# Mutating a helical minibinder against a RidA family protein

The surface that the binder covered was mostly helical. It took in a stretch near the target's N-terminus, rich in leucine and alanine, along with helices and loops from further down the chain that mixed charged, polar and nonpolar side chains. The target was a RidA family protein from Pseudomonadota, possibly one domain of it, and the binder was a 92-residue minibinder.

Target sequence: MNTRTLLALPWTALALLASPTSHAGERPDDRAIMATDPAELKFQQDWGYAGARIAGDMVYLSGVVAGVRDGETDLRLGYTRAFERIGALLHEAGASWNDVVDITSFHTDLTTQMPAIVAVKNTYIKPPLLPAWTAIQVARLIPTNGITEIKVVARLPK

Starting binder: GERLSLSELVDLLYERGMEEAQKIIKNGDENAKYAKKFIKQLKKAYEKVKSKDSDDPEDAFYKFKALAIIFADEIGDDELLEELRELKHRYQ

Predicted structure:
């Protein structure tokens, strides 16, 4: 498919063209899911952790940090980026949002941040299969621009 | 390969996002205020991505996707919102 044809397509065609048929739905043996971005991969290797670890039928994601960038005032942008990254890790592991069983969120300012994270989370995770969720306030996160770190555990289907 | 790279997806998200938002503005839609905000954010993000010597295509993809998702939600376009969320692509 060439770029000229793609430029004529509507938004809905982007989803079809950008969604490869690879890999989703396969349950691999135990493995570590590492970043594909070279800088992120190097950081993971240097610090000794994976983006996600599959162990049997369970998927343990490392915490994904939502942050504020470039003078952003809408916290939903940072949360949406974080939830999209979580979704990508779930997909790579063969899981979907309905497979999420537990969420822990670590906030730098719980009171002001809860409305925004709830608003974003509820567009990804819907009844009836709601996860267990603990949200707490912490003194700091590793990234200085981080507002919330989101820890997700999922269970692979079948 | 035959698949779009993340950098190509960013270019397409920019071009399609600009076109759709401009259509809303031209039609005098009540969502024009959201479309104008989205255009400003999209242009600023795109200029920054294109000015860097070493792009991070995955970071750029999620930045643009988040902008588009918020826009779709603000204008109440649930179909667009679902289509944007189905953009599941590993960088190749």
């Amino acid at each position: 498919m060439n770029t000229r044809t793609l430029l004529a397509l509507p938004w809905t065609a982007l989803a079809l063209l950008a969604s490869p048929t690879s890999h989703a739905g396969e349950r691999p043996d135990d493995r570590a899911i590492m970043a594909t971005d070279p800088a992120e991969l190097k950081f993971q290797q240097d610090w000794g952790y994976a983006g996600a670890r599959i162990a049997g039928d369970m998927v343990y994601l490392s915490g994904v940090v939502a942050g504020v960038r470039d003078g952003e005032t809408d916290l939903r942008l940072g949360y949406t980026r974080a939830f999209e990254r979580i979704g990508a890790l779930l997909h790579e592991a063969g899981a979907s949002w309905n497979d999420v069983v537990d969420i822990t969120s670590f906030h730098t300012d719980l009171t002001t941040q809860m409305p925004a994270i709830v608003a974003v989370k509820n567009t990804y995770i819907k009844p009836p299969l709601l996860p267990a969720w603990t949200a707490i306030q912490v003194a700091r996160l590793i990234p200085t621009n981080g507002i919330t770190e989101i820890k997700v555990v999922a269970r692979l289907p079948k | 390969g035959e698949r779009l790279s993340l950098s190509e997806l960013v270019d397409l998200l920019y071009e399609r996002g600009m076109e759709e938002a401009q259509k809303i503005i031209k039609n005098g839609d009540e969502n024009a205020k959201y479309a104008k905000k989205f255009i400003k954010q999209l242009k600023k993000a795109y200029e920054k991505v294109k000015s860097k010597d070493s792009d991070d295509p995955e970071d750029a993809f999620y930045k643009f996707k988040a902008l588009a998702i918020i826009f779709a939600d603000e204008i109440g376009d649930d179909e667009l919102l679902e289509e944007l969320r189905e953009l599941k692509h590993r960088y190749q």

Every structure here was modelled and every outcome predicted from the modelled interface, with nothing measured. Each candidate carried one mutation and was compared with the parent sequence, meaning the best design up to that point. The starting binder could not be placed reliably on the target.

## Y to F at position 62

Changing Y to F at position 62, in the binder's third helix, scored below the parent sequence. The mutation kept the aromatic ring and removed its hydroxyl. Neither version had a dependable placement, so the drop could not be traced to a lost contact.

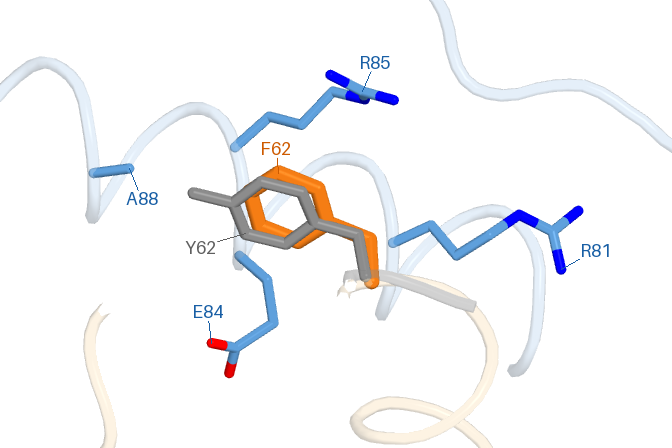
Y to F at position 62 is shown with target R81, E84, R85 and A88, with the old side chain in gray, the new one in orange and the target's residues in blue. Throughout, dashed lines are the polar contacts of just the one model drawn; the discussion ignores those that don't recur across predictions.

## E to R at position 58

E to R at position 58 was predicted to be harmful. It reversed a charge in the third helix and lengthened the side chain, but the binding mode remained uncertain, leaving no particular charge pair to blame.

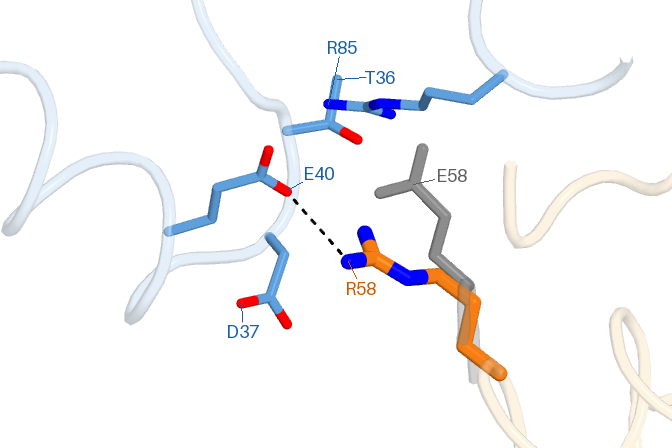
E to R at position 58 is shown with target T36, D37, E40 and R85.

## R to Y at position 85

The candidate with R to Y at position 85 scored below its parent. A flexible, positive side chain in the fourth helix became a neutral aromatic one, and the model still could not settle where the binder belonged.

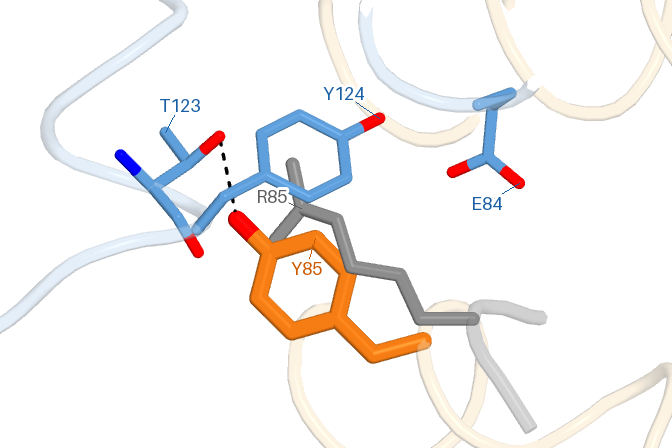
R to Y at position 85 is drawn alongside target E84, T123 and Y124.

## R to P at position 85

R to P at position 85 was also predicted to do harm. Proline removes the charge and lacks the backbone NH that a helix uses for hydrogen bonding. Either might have mattered, though there was no trustworthy complex to check against.

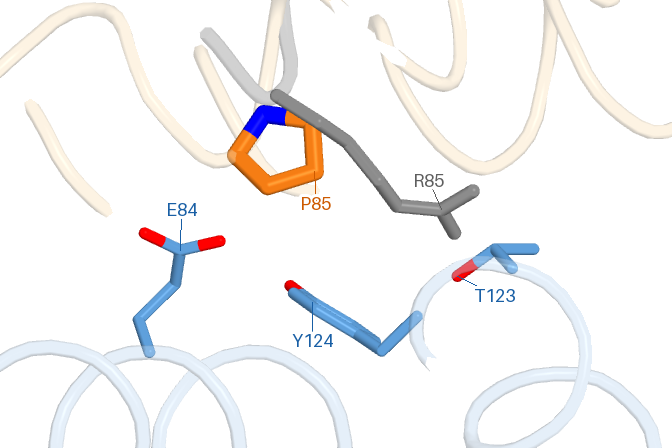
R to P at position 85 appears with target E84, T123 and Y124.

## E to L at position 83

With E to L at position 83, the binder scored below the parent sequence. Trading an acid for a hydrophobic side chain in the fourth helix left its placement unresolved and the decline unexplained.

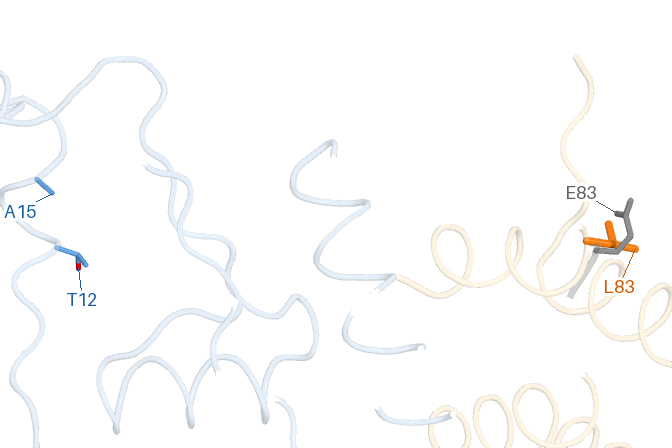
E to L at position 83 is shown with target T12 and A15.

## K to F at position 88

K to F at position 88 was a harmful mutation in the prediction. It replaced a positive charge with an aromatic ring in the loop near the binder's C-terminus. No credible contacts could be assigned to either residue.

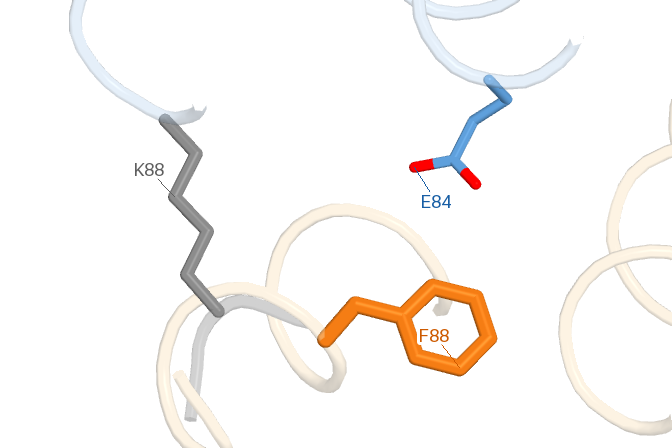
K to F at position 88 is shown with target E84, with the old binder laid onto the new pose.

## I to D at position 70

Mutating I to D at position 70 put the candidate below its parent. Aspartate brought a charge to a hydrophobic position in the third helix, and it is a poor helix former. Those were only possible costs, since the docking stayed ambiguous.

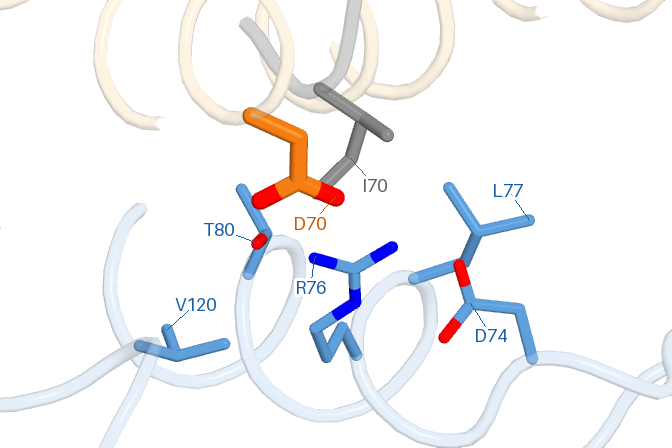
I to D at position 70 is drawn with target D74, R76, L77, T80 and V120.

## E to L at position 8

For E to L at position 8, the prediction was harmful. The first helix lost a negative charge and gained a greasy side chain, without any well-defined interface emerging to account for the result.

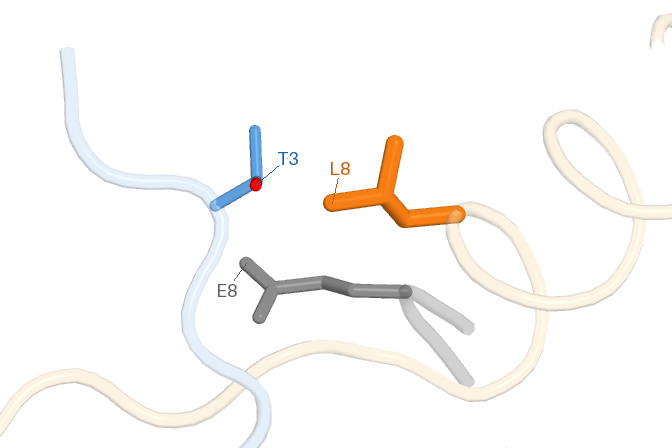
E to L at position 8 appears with target T3.

## Y to L at position 62

Y to L at position 62 was predicted to be harmless, scoring about level with the parent sequence, which was kept. The binder's placement remained doubtful. Leucine lacks both the ring and the hydroxyl, so the missing hydroxyl alone seemed a poor explanation for the earlier phenylalanine result.

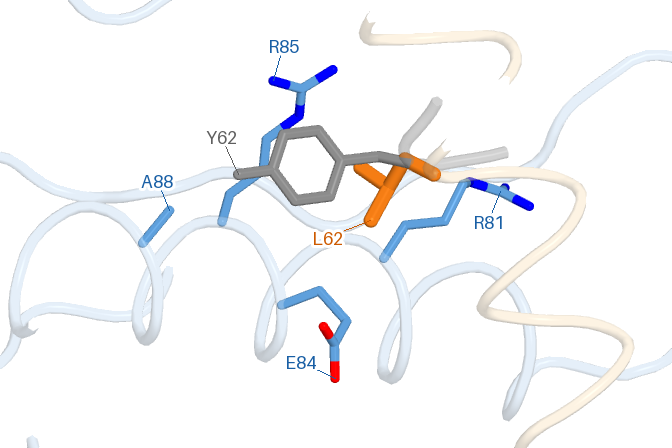
Y to L at position 62 is shown with target R81, E84, R85 and A88.

## I to L at position 70

I to L at position 70 scored below the parent. The two residues share size and hydrophobicity but branch at different carbons, which suggested that shape mattered here. With neither binder convincingly docked, that was a tentative reading.

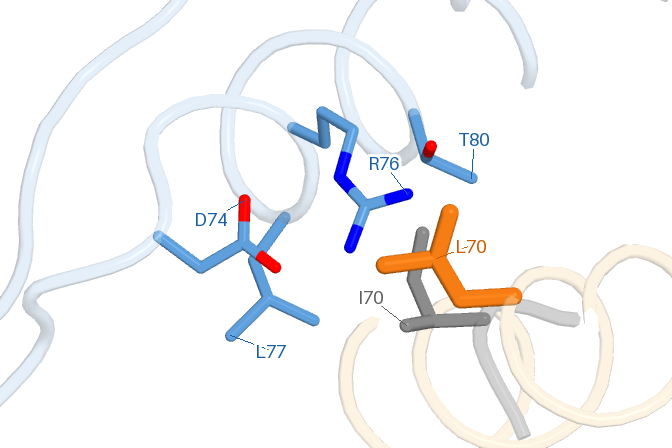
I to L at position 70 is drawn with target D74, R76, L77 and T80.

## L to M at position 13

The mutation L to M at position 13 was predicted to be harmful. It put a more flexible, unbranched hydrophobic residue in the first helix. The complex was again too uncertain to show why this hurt.

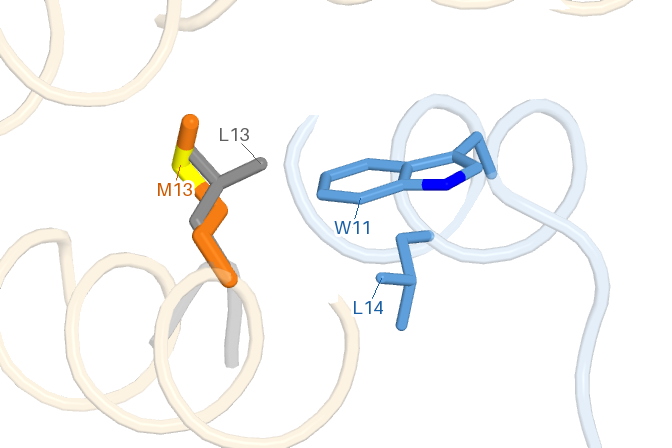
L to M at position 13 appears with target W11 and L14.

## K to N at position 44

K to N at position 44 scored neither clearly above nor below the parent. A long positive side chain in the second helix became short and neutral, and the binder still had no firm position. The starting sequence remained the parent.

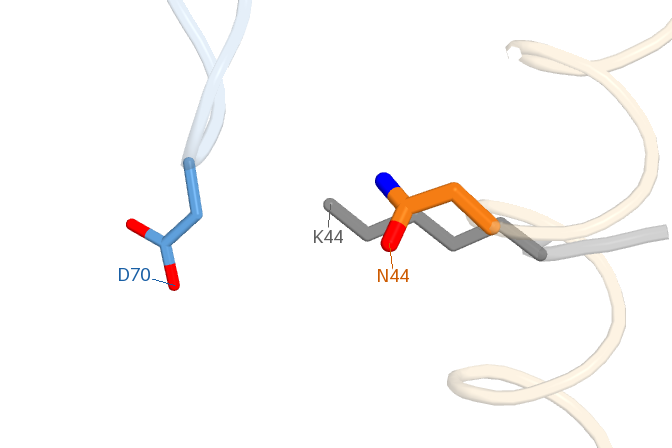
K to N at position 44 is shown with target D70.

## I to V at position 70

I to V at position 70 scored above the parent sequence and was carried forward. Where the isoleucine version had no reliable placement, this binder docked with confidence, its V70 resting against target R76 and L77.

Valine keeps isoleucine's branch at the beta carbon but is one carbon shorter. Taken with the poorer results for leucine and aspartate, this suggested a tight, nonpolar spot beside the target's leucine and the aliphatic stem of its arginine. Leucine may have reached too far, while aspartate was small but charged.

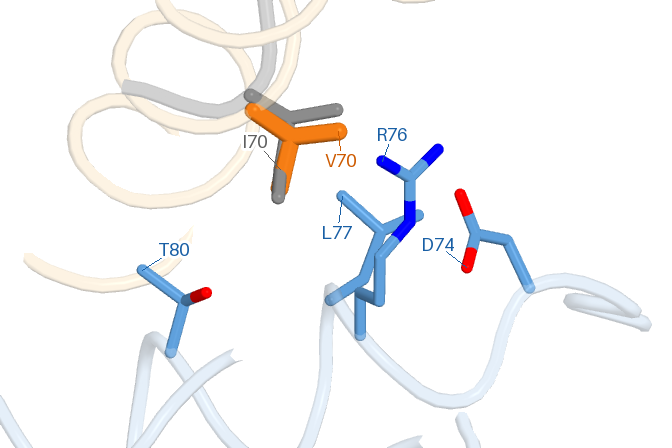
I to V at position 70 is drawn with target D74, R76, L77 and T80.

## K to D at position 63

Made on the V70 parent, K to D at position 63 was predicted to be helpful and became part of the parent sequence. The lysine, in the third helix, had only grazed target R69, D70 and R81. The aspartate formed salt bridges with R69 and R81, so a positive charge near the arginines had given way to a complementary one.

The binder also shifted on the target. Its K48 lost a salt bridge to target D70, while its E74 escaped an unfavorable closeness to target D74. The new charge pairing was the likeliest source of the gain, although these rearrangements may have figured in the balance.

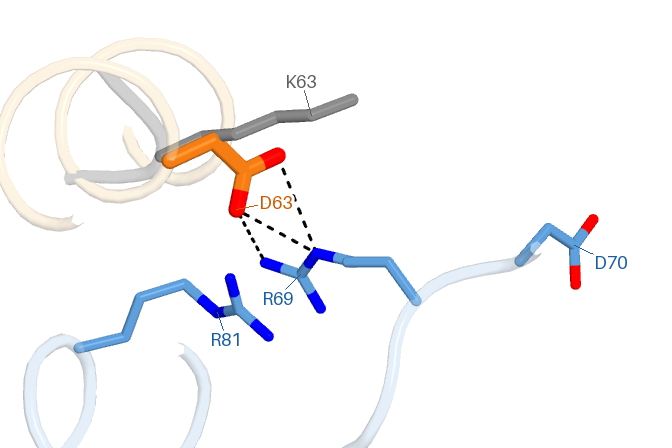
K to D at position 63 is shown with target R69, D70 and R81.

## L to F at position 67

L to F at position 67 scored far below the parent, which now held D63 and V70. Leucine in the third helix had lain against target L77, and phenylalanine did too. Elsewhere, the binder's D63 came close to target E72, a pairing of like charges.

The larger, stiffer ring may have fitted poorly and nudged its neighbors out of place, but the contacts did not fully explain so large a drop. Leucine was retained.

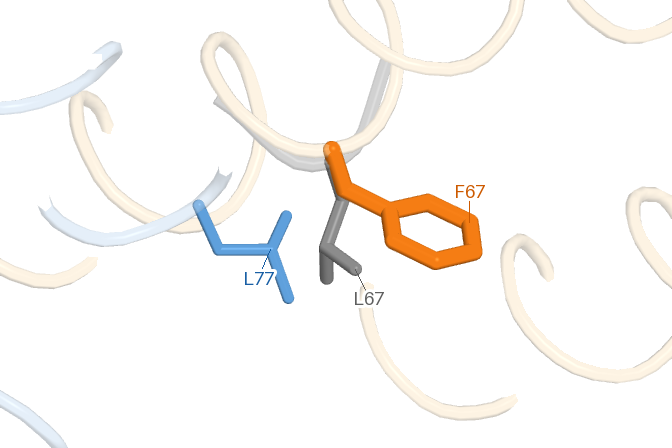
L to F at position 67 appears with target L77.

## R to W at position 85

R to W at position 85 was predicted to be harmful and was not kept. The binder's arginine had formed a salt bridge with target E84, hydrogen-bonded to both the backbone and side chain of target T123, and leaned on T123 and Y124. Tryptophan preserved only the contact with Y124.

An aromatic surface was apparently no substitute for a long, charged hydrogen-bond donor. Tyrosine and proline had also scored below arginine, consistent with that reading, though they were tried before the binder had a settled position.

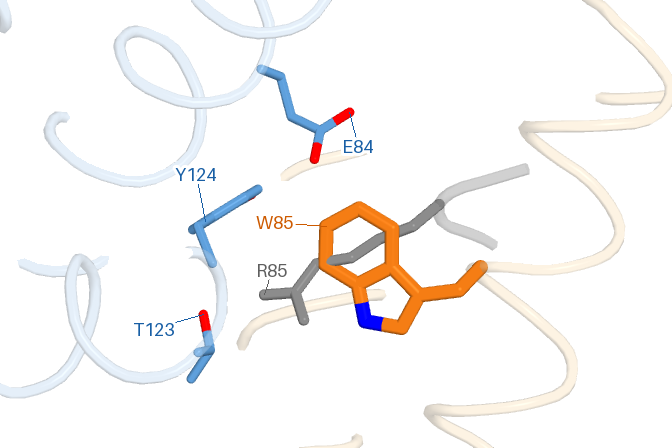
R to W at position 85 is drawn with target E84, T123 and Y124.

## E to D at position 74

The candidate carrying E to D at position 74 scored above its parent, and the mutation was kept. Both acids, in the binder's third helix, formed a salt bridge with target R76, but the binder's position shifted with the shorter one. Aspartate may have held the same charge pair in a geometry that better suited the rest of the interface. The contacts alone did not explain the gain.

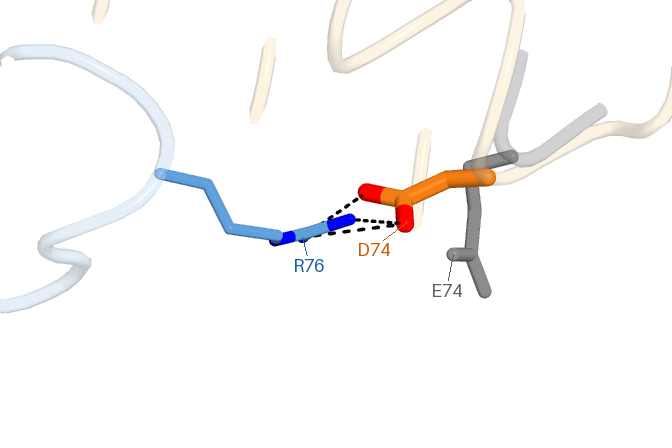
E to D at position 74 is shown with target R76, with the old binder laid onto the new pose.

## The resulting design

The best design combined I to V at position 70, K to D at position 63 and E to D at position 74, all in the third helix. It scored far above the starting binder, and its interface was predicted with confidence.

Final binder: GERLSLSELVDLLYERGMEEAQKIIKNGDENAKYAKKFIKQLKKAYEKVKSKDSDDPEDAFYDFKALAIVFADDIGDDELLEELRELKHRYQ

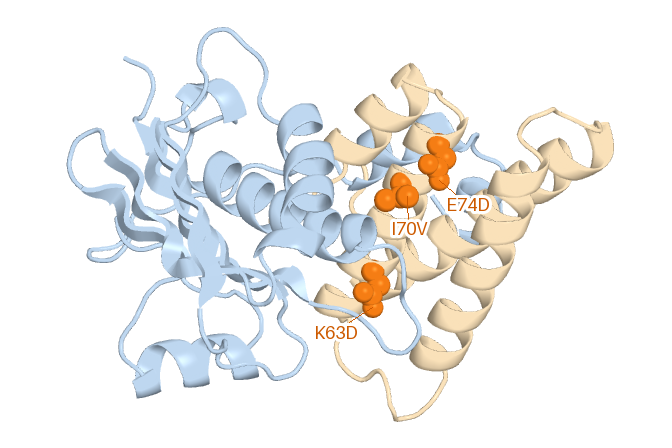
The whole final complex is shown with the target in pale blue, the binder in pale orange and the side chains that differ from the start as orange spheres.

## What the predictions favored against this target

The predictions favored a helix with compact nonpolar residues flanked by acids. At its center, binder A66, L67, I69 and V70 covered the patch around target L77 and T80, with valine preferred at 70 and leucine over phenylalanine at 67. On one side, binder D63 paired with target R69 and R81, and binder E58 and D59 with target R85. On the other, binder D73 and D74 met target R76.

Target E84 took positive partners in binder K65 and R85, and that arginine also hydrogen-bonded to target T123. The target's N-terminal stretch took mostly hydrophobic ones: binder A68, L80 and L84 met target W11, while binder L4, L9, L12 and L87 covered nearby leucines and alanines. These N-terminal contacts were modelled but never tested by mutation.

The changes to avoid, by these predictions, were an aromatic ring at binder position 67, a larger or charged residue at 70, a lysine at 63 facing the target's arginines, and the loss of arginine at 85. Above all, the predictions favored short acidic side chains toward the arginines and a close, uncrowded fit against target L77.